Changes to a nanobody against a DUF4174 domain-containing protein

The target is a DUF4174 domain-containing protein from a Rhodospirillales bacterium.

Target sequence: MLWITGLLGILITSPLIGSTEVNLDLMENYLWKNRILLVFSPTQKNPHLLNQRSWISKNRPGFDDRHLLVFEIVNNNVLLRLGVSAVKHNASVLRSQFSVKKDQFRSILIGKDGTIKYDRPIPVDPCYLFGLIDLMPMRRQEIYNNSEFVGCIE

Starting nanobody, numbered sequentially along its chain: QVQLVESGGGLVQAGGSLRLSCAVSGRTSGFVAGGWFRQAPGKEREFVAGITVRKGSTYVADSAKGRFTISRDNAKNSVYLQMDSLKPEDTALYYCAAVLLQRPESTGRVYFTVYWGQGTQVTVSS

A model of the two together, with the target as the first chain:
Amino acid sequence: MLWITGLLGILITSPLIGSTEVNLDLMENYLWKNRILLVFSPTQKNPHLLNQRSWISKNRPGFDDRHLLVFEIVNNNVLLRLGVSAVKHNASVLRSQFSVKKDQFRSILIGKDGTIKYDRPIPVDPCYLFGLIDLMPMRRQEIYNNSEFVGCIE
Amino acid sequence: QVQLVESGGGLVQAGGSLRLSCAVSGRTSGFVAGGWFRQAPGKEREFVAGITVRKGSTYVADSAKGRFTISRDNAKNSVYLQMDSLKPEDTALYYCAAVLLQRPESTGRVYFTVYWGQGTQVTVSS
């Protein structure tokens, strides 16, 4: 005597892995905590990269006061130039996310809200950069709470 | 369009609790992070707490740490702020913020856009 158990056809739908290259690591780790300067360069000897480094080294207190992380993406490597983070990042993923060609220099500022505030193919002057940041709502509150102002050094 | 509706504000005695809710509706497919901000009279808008949608990673401002807890319900596209041990200094208009991912077909470039609610009033009496 055969028991016919009704076979429920279970449609197993695999989630489609799209072709999107959207990586949320920067947002997941830094949103509302840090501002981010991404410095993309094709090589360690790139004149724009060397200029950017010189400006940053002269202005470390101003970067720290604004909670700026500085990541350098040079060739295939990501280096944390300024700030504190234990999170590892991938150069090709970041280039894809921001549409940066491997032979291209770019400086990109990301605000605490995760949005791009500055994006140019030349090094950014810290005095200009701080001027942009100091007008942002979260920065204005930081300045109000601390009563100290850390300017740029040209 | 995206709409944010805050609720749960009101008048409460010091030491009391409130739970704020923010419902995000409309074109929500790119909703990736939520946050709460507040603005007291004569002050700038201040960050209170934030949460990411996918991983649920949270960050709470020092002024609220230990007293406020942010959470989300992804099925409802909602973000919540549990406020405990309320102080008169917590009196403010509380705004929800939503961060949405945008990727235009023409460029494929990723953008984040921040949307704001109209606010819900919290008043803490002594």
């Amino acid at each position: 005597m055969l028991w016919i158990t009704g076979l429920l056809g279970i449609l197993i739908t695999s989630p489609l892995i799209g072709s999107t290259e959207v990586n949320l690591d920067l947002m997941e780790n830094y949103l509302w905590k840090n501002r981010i300067l991404l410095v993309f360069s094709p090589t360690q000897k790139n004149p724009h990269l060397l200029n950017q480094r010189s400006w940053i080294s002269k202005n470390r207190p101003g970067f720290d006061d604004r909670h700026l992380l500085v990541f350098e993406i040079v060739n295939n490597n990501v280096l944390l130039r300024l700030g504190v983070s234990a999170v590892k990042h991938n150069a090709s993923v970041l280039r894809s996310q921001f549409s940066v060609k491997k032979d291209q220099f770019r400086s990109i500022l990301i605000g605490k809200d995760g949005t791009i505030k500055y994006d140019r193919p030349i090094p950014v002057d810290p005095c200009y950069l701080f001027g942009l940041i100091d007008l942002m709502p979260m920065r204005r509150q930081e300045i109000y709470n601390n009563s100290e102002f850390v300017g740029c050094i040209e | 369009q995206v709409q944010l509706v805050e609720s749960g504000g009101g008048l409460v005695q010091a030491g009391g609790s409130l739970r704020l809710s923010c419902a995000v509706s409309g074109r929500t497919s790119g909703f990736v992070a939520g946050g709460w901000f507040r603005q007291a009279p004569g002050k700038e808008r201040e960050f209170v707490a934030g949460i990411t949608v996918r991983k649920g990673s949270t960050y709470v401002a020092d002024s609220a740490k230990g007293r406020f807890t942010i959470s989300r319900d992804n099925a409802k596209n909602s973000v919540y702020l549990q406020m405990d041990s309320l102080k008169p200094e917590d009196t403010a208009l509380y705004y929800c913020a939503a961060v949405l991912l945008q990727r235009p077909e023409s460029t494929g470039r990723v953008y984040f856009t921040v949307y704001w609610g109209q606010g819900t009033q919290v008043t803490v009496s002594s």

Every structure here is predicted, and every binding outcome is computed from those structures rather than measured.

What does V32→L + A33→I do to the starting design? Predicted binding is weaker. Binder residue 32, in CDR1, moves from target M27 to E28, while I33 rests against target L31 and W32. The nanobody sits differently, suggesting that its original placement cannot accommodate the added bulk.

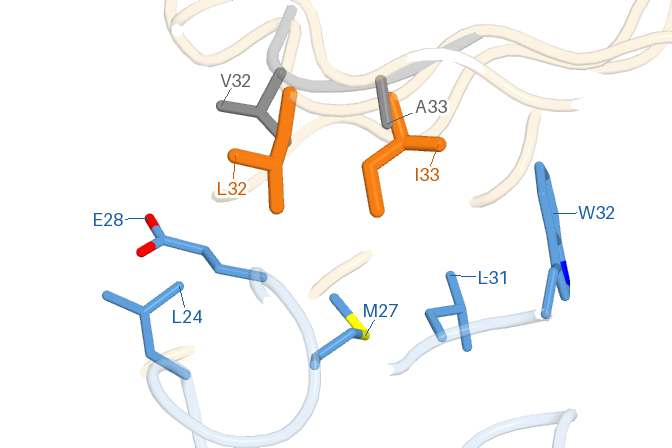
V32→L + A33→I near target M27, E28, L31 and W32, with old side chains overlaid in gray, new ones in orange and target residues in blue. Dashes in these pictures mark polar contacts in a single prediction; the text counts only contacts that most of the models share.

How does K55→R + F112→I fare? The calculation disfavors it, so the starting design stays. In CDR2, R55 adds a salt bridge to target D25 and a backbone hydrogen bond with E28. In CDR3, I112 reaches target M27 and T115 but loses L24. Giving up the broad aromatic ring may cost more than the new bonds supply.

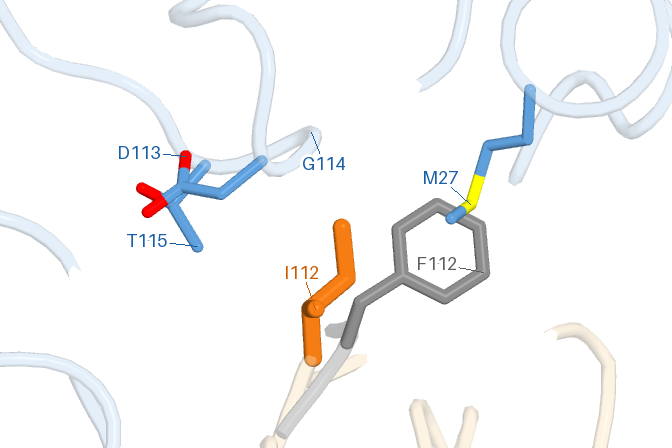
F112→I beside target M27, G114 and T115.

What follows from S57→D + P104→D? The nanobody is more likely to bind, by the model, and both changes carry forward. Neither aspartate, in CDR2 or CDR3, holds a steady contact, so the benefit may be indirect. As the binder shifts, A33 settles against target W32, G34 forms a backbone hydrogen bond with it, and R54 pairs with target D25. Some contacts with target M27 and E28 are lost.

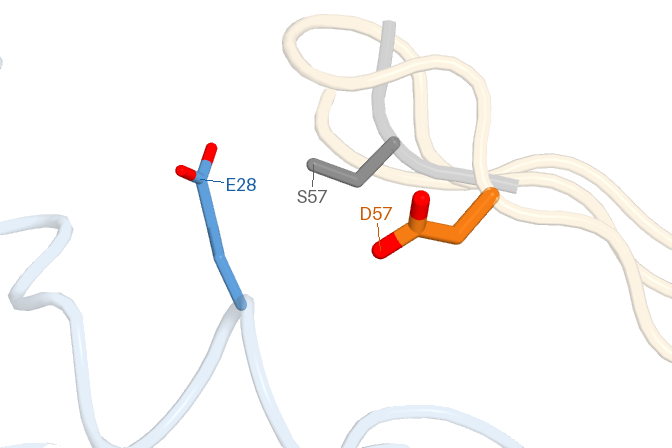
S57→D near target E28.

How does A33→K + I51→N compare with the best design so far? It is predicted to be deleterious. K33 hydrogen-bonds to the target backbone at M27, E28 and L31, while N51 in CDR2 loses a faint contact with target W32. Despite gains elsewhere, binder G34 and Y59 also let go of that tryptophan, which may outweigh the added bonds.

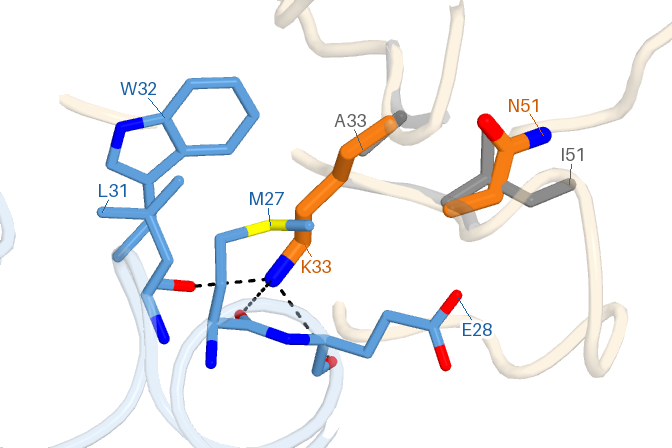
A33→K + I51→N with target M27, E28, L31 and W32.

What is the effect of Y59→I + V110→S? Binding is predicted to weaken. I59 in CDR2 still lies against target W32 and K33, but S110 in CDR3 loses valine's contact with target V22 and its backbone pairing with Q97. A small polar side chain may anchor this loop less well. The binder also trades a salt bridge with target D119 for one with K33.

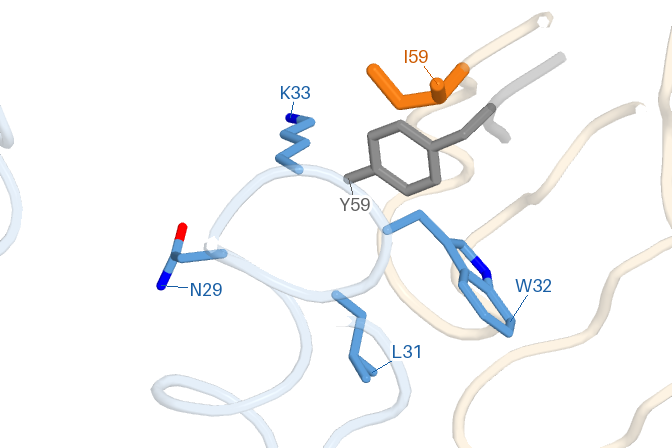
Y59→I beside target W32 and K33.

What happens with G34→K + G50→N? This trial is strongly disfavored, and the calculation finds no reliable placement for the nanobody. Both glycines lay by target W32, with G34 bonded through its backbone and G50 just grazing it. Adding side chains plausibly takes away room the tryptophan needs.

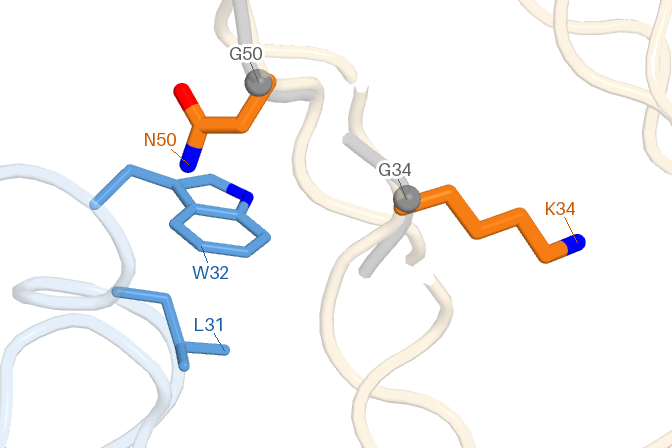
G34→K + G50→N laid onto the earlier pose, near target L31 and W32.

Where does L101→P + R109→M lead? Predicted binding is stronger, and both CDR3 changes are kept. R109 had a salt bridge with target D119 but sat near the positive target R106. Methionine instead nestles against target F98 and I116, so relief from repulsion and new hydrophobic contact may both help. P101 gives up leucine's contact with target V22, while binder T107 gains a backbone hydrogen bond with target S99.

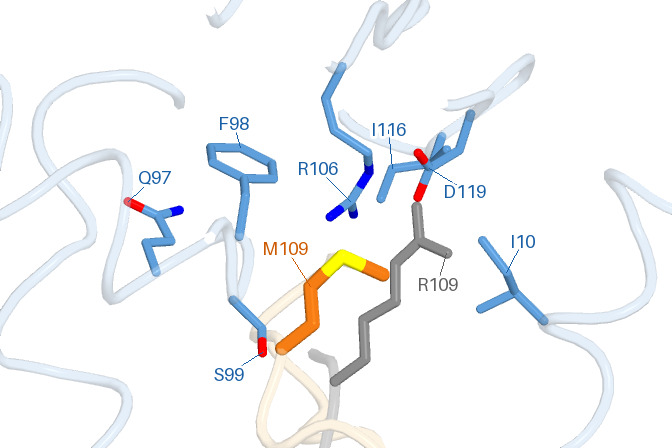
R109→M among target F98, R106, I116 and D119.

How does the model judge G34→D + Y59→I? The nanobody becomes much less likely to bind. Both changed positions lose their hold on target W32, as does the backbone of binder I51. Since I59 kept its tryptophan contact in an earlier trial, the likelier cause is the aspartate, which brings bulk and charge beside the ring.

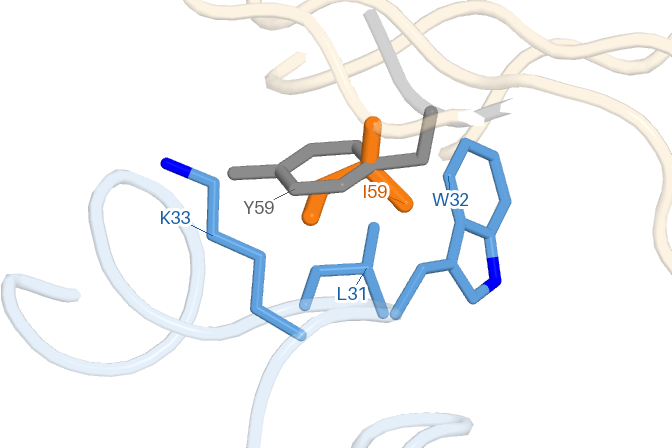
Y59→I near target L31, W32 and K33.

What comes of P101→I + F112→Y? The pair is predicted to be neutral and is not carried forward. I101 gains contact with target L24. Y112 keeps an aromatic ring against target M27 and G114, but hydrogen-bonds to the backbone of L24 instead of resting against it. These exchanges appear roughly to balance.

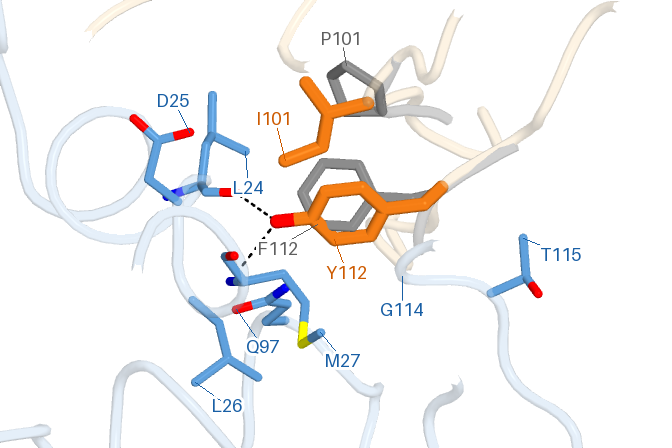
P101→I + F112→Y around target L24, M27, G114 and T115.

What does G50→S + F112→D do? Predicted binding is far weaker, with no dependable model of the complex. Serine adds a side chain beside target W32, and aspartate puts a charge where phenylalanine covered the hydrophobic target L24 and M27. Either could be responsible.

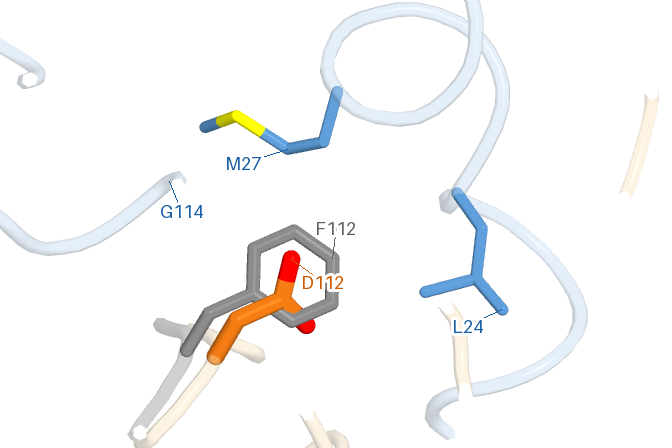
F112→D laid onto the earlier pose, beside target L24, M27 and G114.

How does R27→K + G50→T turn out? The calculation strongly disfavors it and cannot place the binder with confidence. R27 in CDR1 had no lasting contact, and lysine preserves its charge. Suspicion therefore falls on the branched threonine, which may crowd target W32.

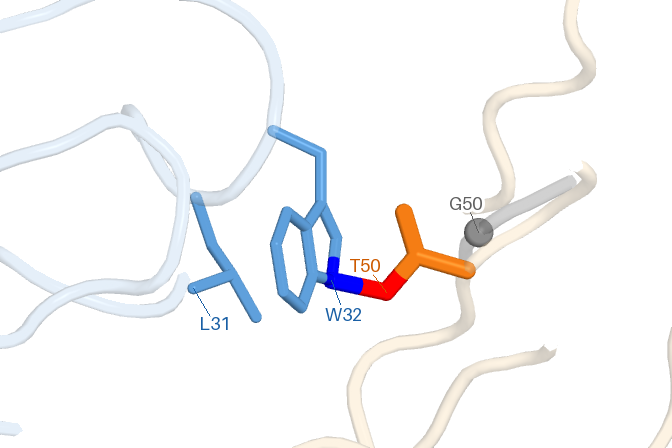
G50→T near target L31 and W32.

What is the result of A33→G + T107→R? It is predicted to be beneficial and becomes the best design so far. R107 in CDR3 keeps the backbone bond with target S99 and adds a salt bridge to D119, despite lying near target R106. G33 sheds most of alanine's contact, while binder V32, V99 and P101 now meet target M27, L31 and V22, respectively. The charge pair, the resettled loops or both may account for the gain.

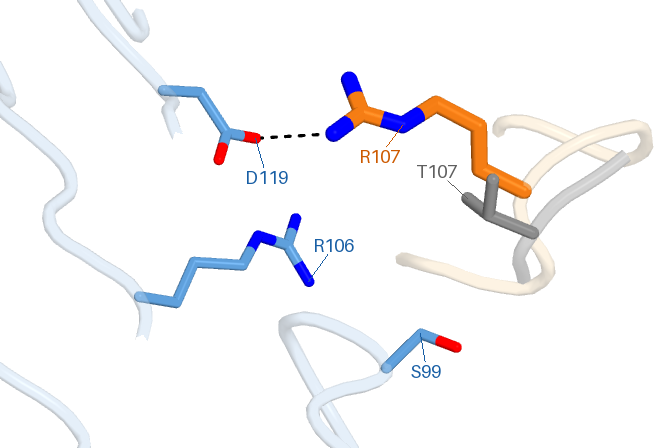
T107→R with target S99, R106 and D119.

How does G35→I + R54→D fare? By the model, binding is far less likely, and no trustworthy pose emerges. Isoleucine adds bulk to CDR1 where glycine lightly brushed target W32. Aspartate reverses the charge of a CDR2 arginine that paired with target E28. Crowding and repulsion are both plausible.

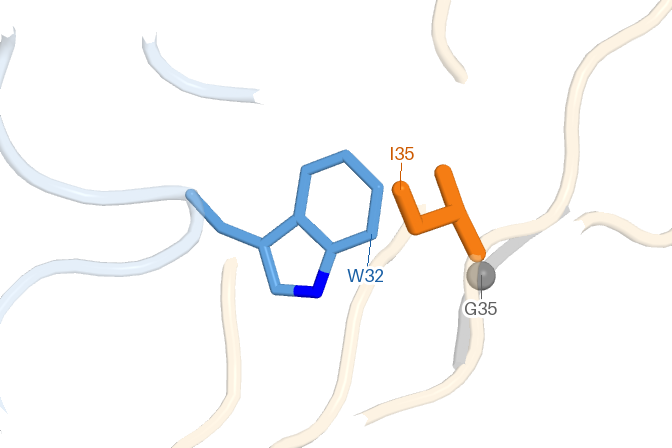
G35→I laid onto the earlier pose, next to target W32.

What follows from S29→T + G33→I? This CDR1 pair is predicted to be highly deleterious, leaving the binder's position uncertain. S29 only skimmed target I17 and S19, and G33 only skimmed target L31. Isoleucine is the larger change, and its appearance in an earlier disfavored pair suggests that position 33 has little room.

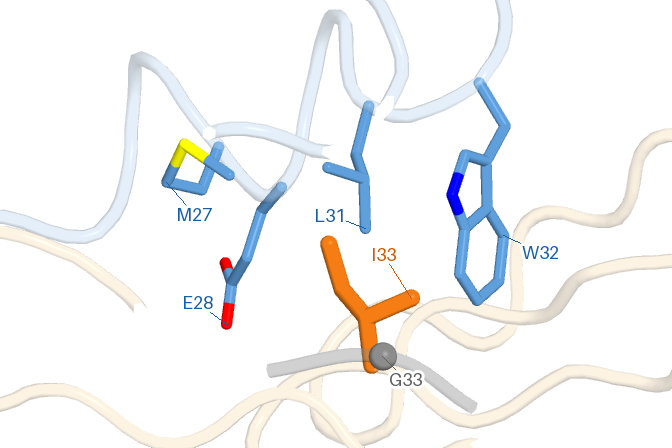
G33→I near target M27, E28, L31 and W32.

What happens with G34→R + R54→V? Predicted binding is weaker. R34 preserves the backbone hydrogen bond with target W32, so a side chain here need not break it. V54 still touches target E28 and forms a backbone hydrogen bond with it, but cannot make the salt bridge. That loss may explain the decline, though R34 could contribute.

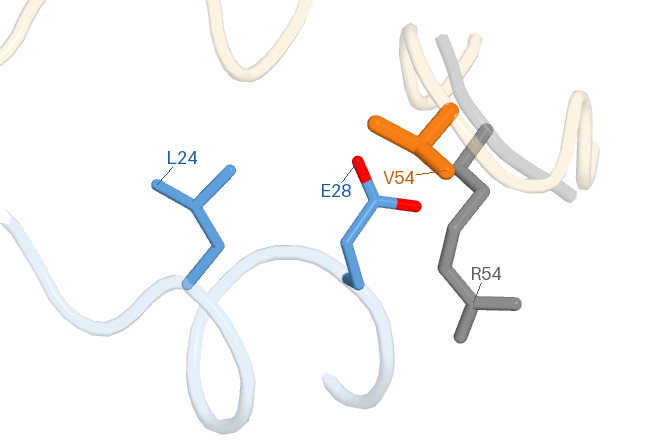
R54→V beside target L24 and E28.

How does S29→L + G50→N compare with the best design so far? It is heavily disfavored by the calculation. L29 reaches target V22 and N50 presses against target W32, but the binder shifts and G34 loses its backbone bond to that tryptophan. The asparagine may be pushing the two apart, in which case its new contact is an obstruction.

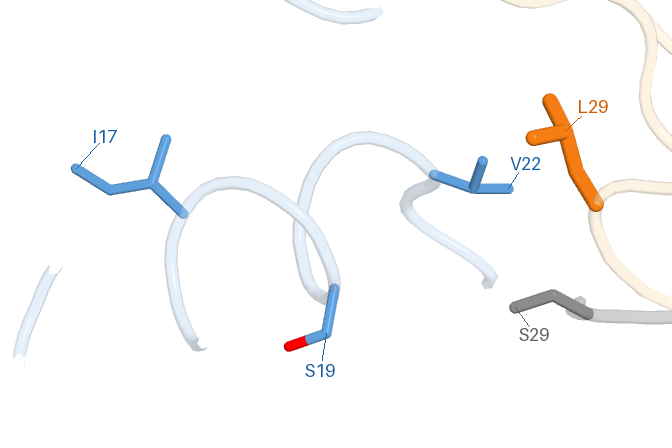
S29→L near target I17, S19 and V22.

What is the effect of S29→A + I51→R? Predicted binding is about the same, and the pair is not kept. A29 remains at the fringe near target I17, and R51 retains isoleucine's backbone hydrogen bond with target W32. A contact made through the main chain may be why such a different side chain is tolerated.

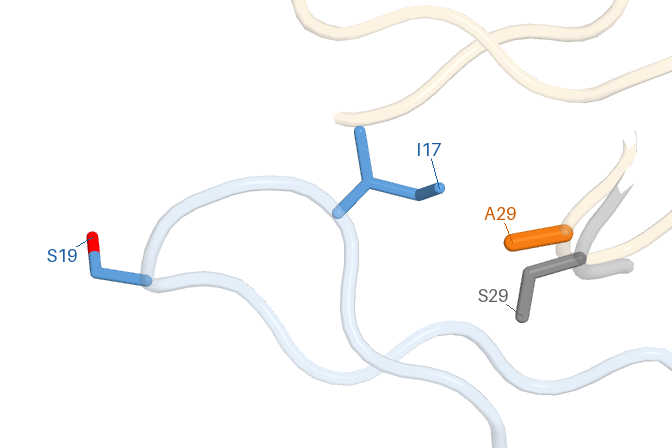
S29→A near target I17 and S19.

The best design overall carries A33→G + S57→D + L101→P + P104→D + T107→R + R109→M. Its predicted binding is far stronger than the starting design's, and its interface is modelled with confidence.

Final sequence: QVQLVESGGGLVQAGGSLRLSCAVSGRTSGFVGGGWFRQAPGKEREFVAGITVRKGDTYVADSAKGRFTISRDNAKNSVYLQMDSLKPEDTALYYCAAVLPQRDESRGMVYFTVYWGQGTQVTVSS

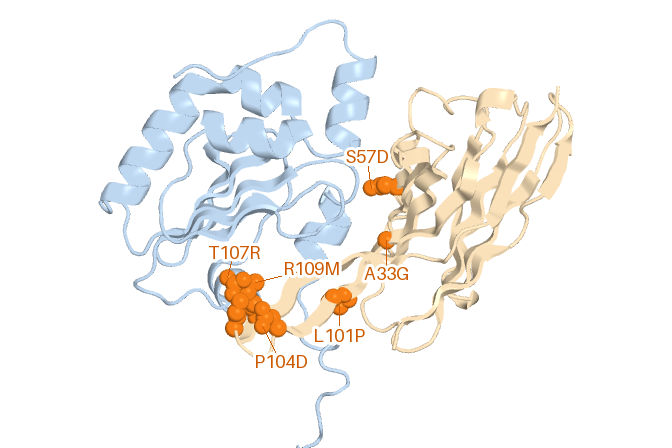
The final complex, with the target in pale blue, the binder in pale orange and side chains that differ from the start as orange spheres.

The predictions favor, above all, a binder that makes room for target W32. Binder F37, F47, Y59 and V99 supply aromatic and hydrophobic surfaces around it, while G34 and I51 hold it through backbone hydrogen bonds. Glycine appears to suit binder positions 33, 34, 35 and 50, and every trial replacing G50 is strongly disfavored. Because all changes come in pairs, these preferences for single positions remain inferences.

Around that center, the calculation favors an aromatic ring at binder position 112 against target L24 and M27, a hydrophobic side chain at 109 against target F98, and valine at 110, whose backbone pairs with target Q97. Arginines at binder positions 54 and 107 complement target E28 and D119, and framework E44 pairs with target R140. The predictions argue against adding bulk at the glycines around target W32, removing the binder's ring at 112 or giving up its positive charge at 54.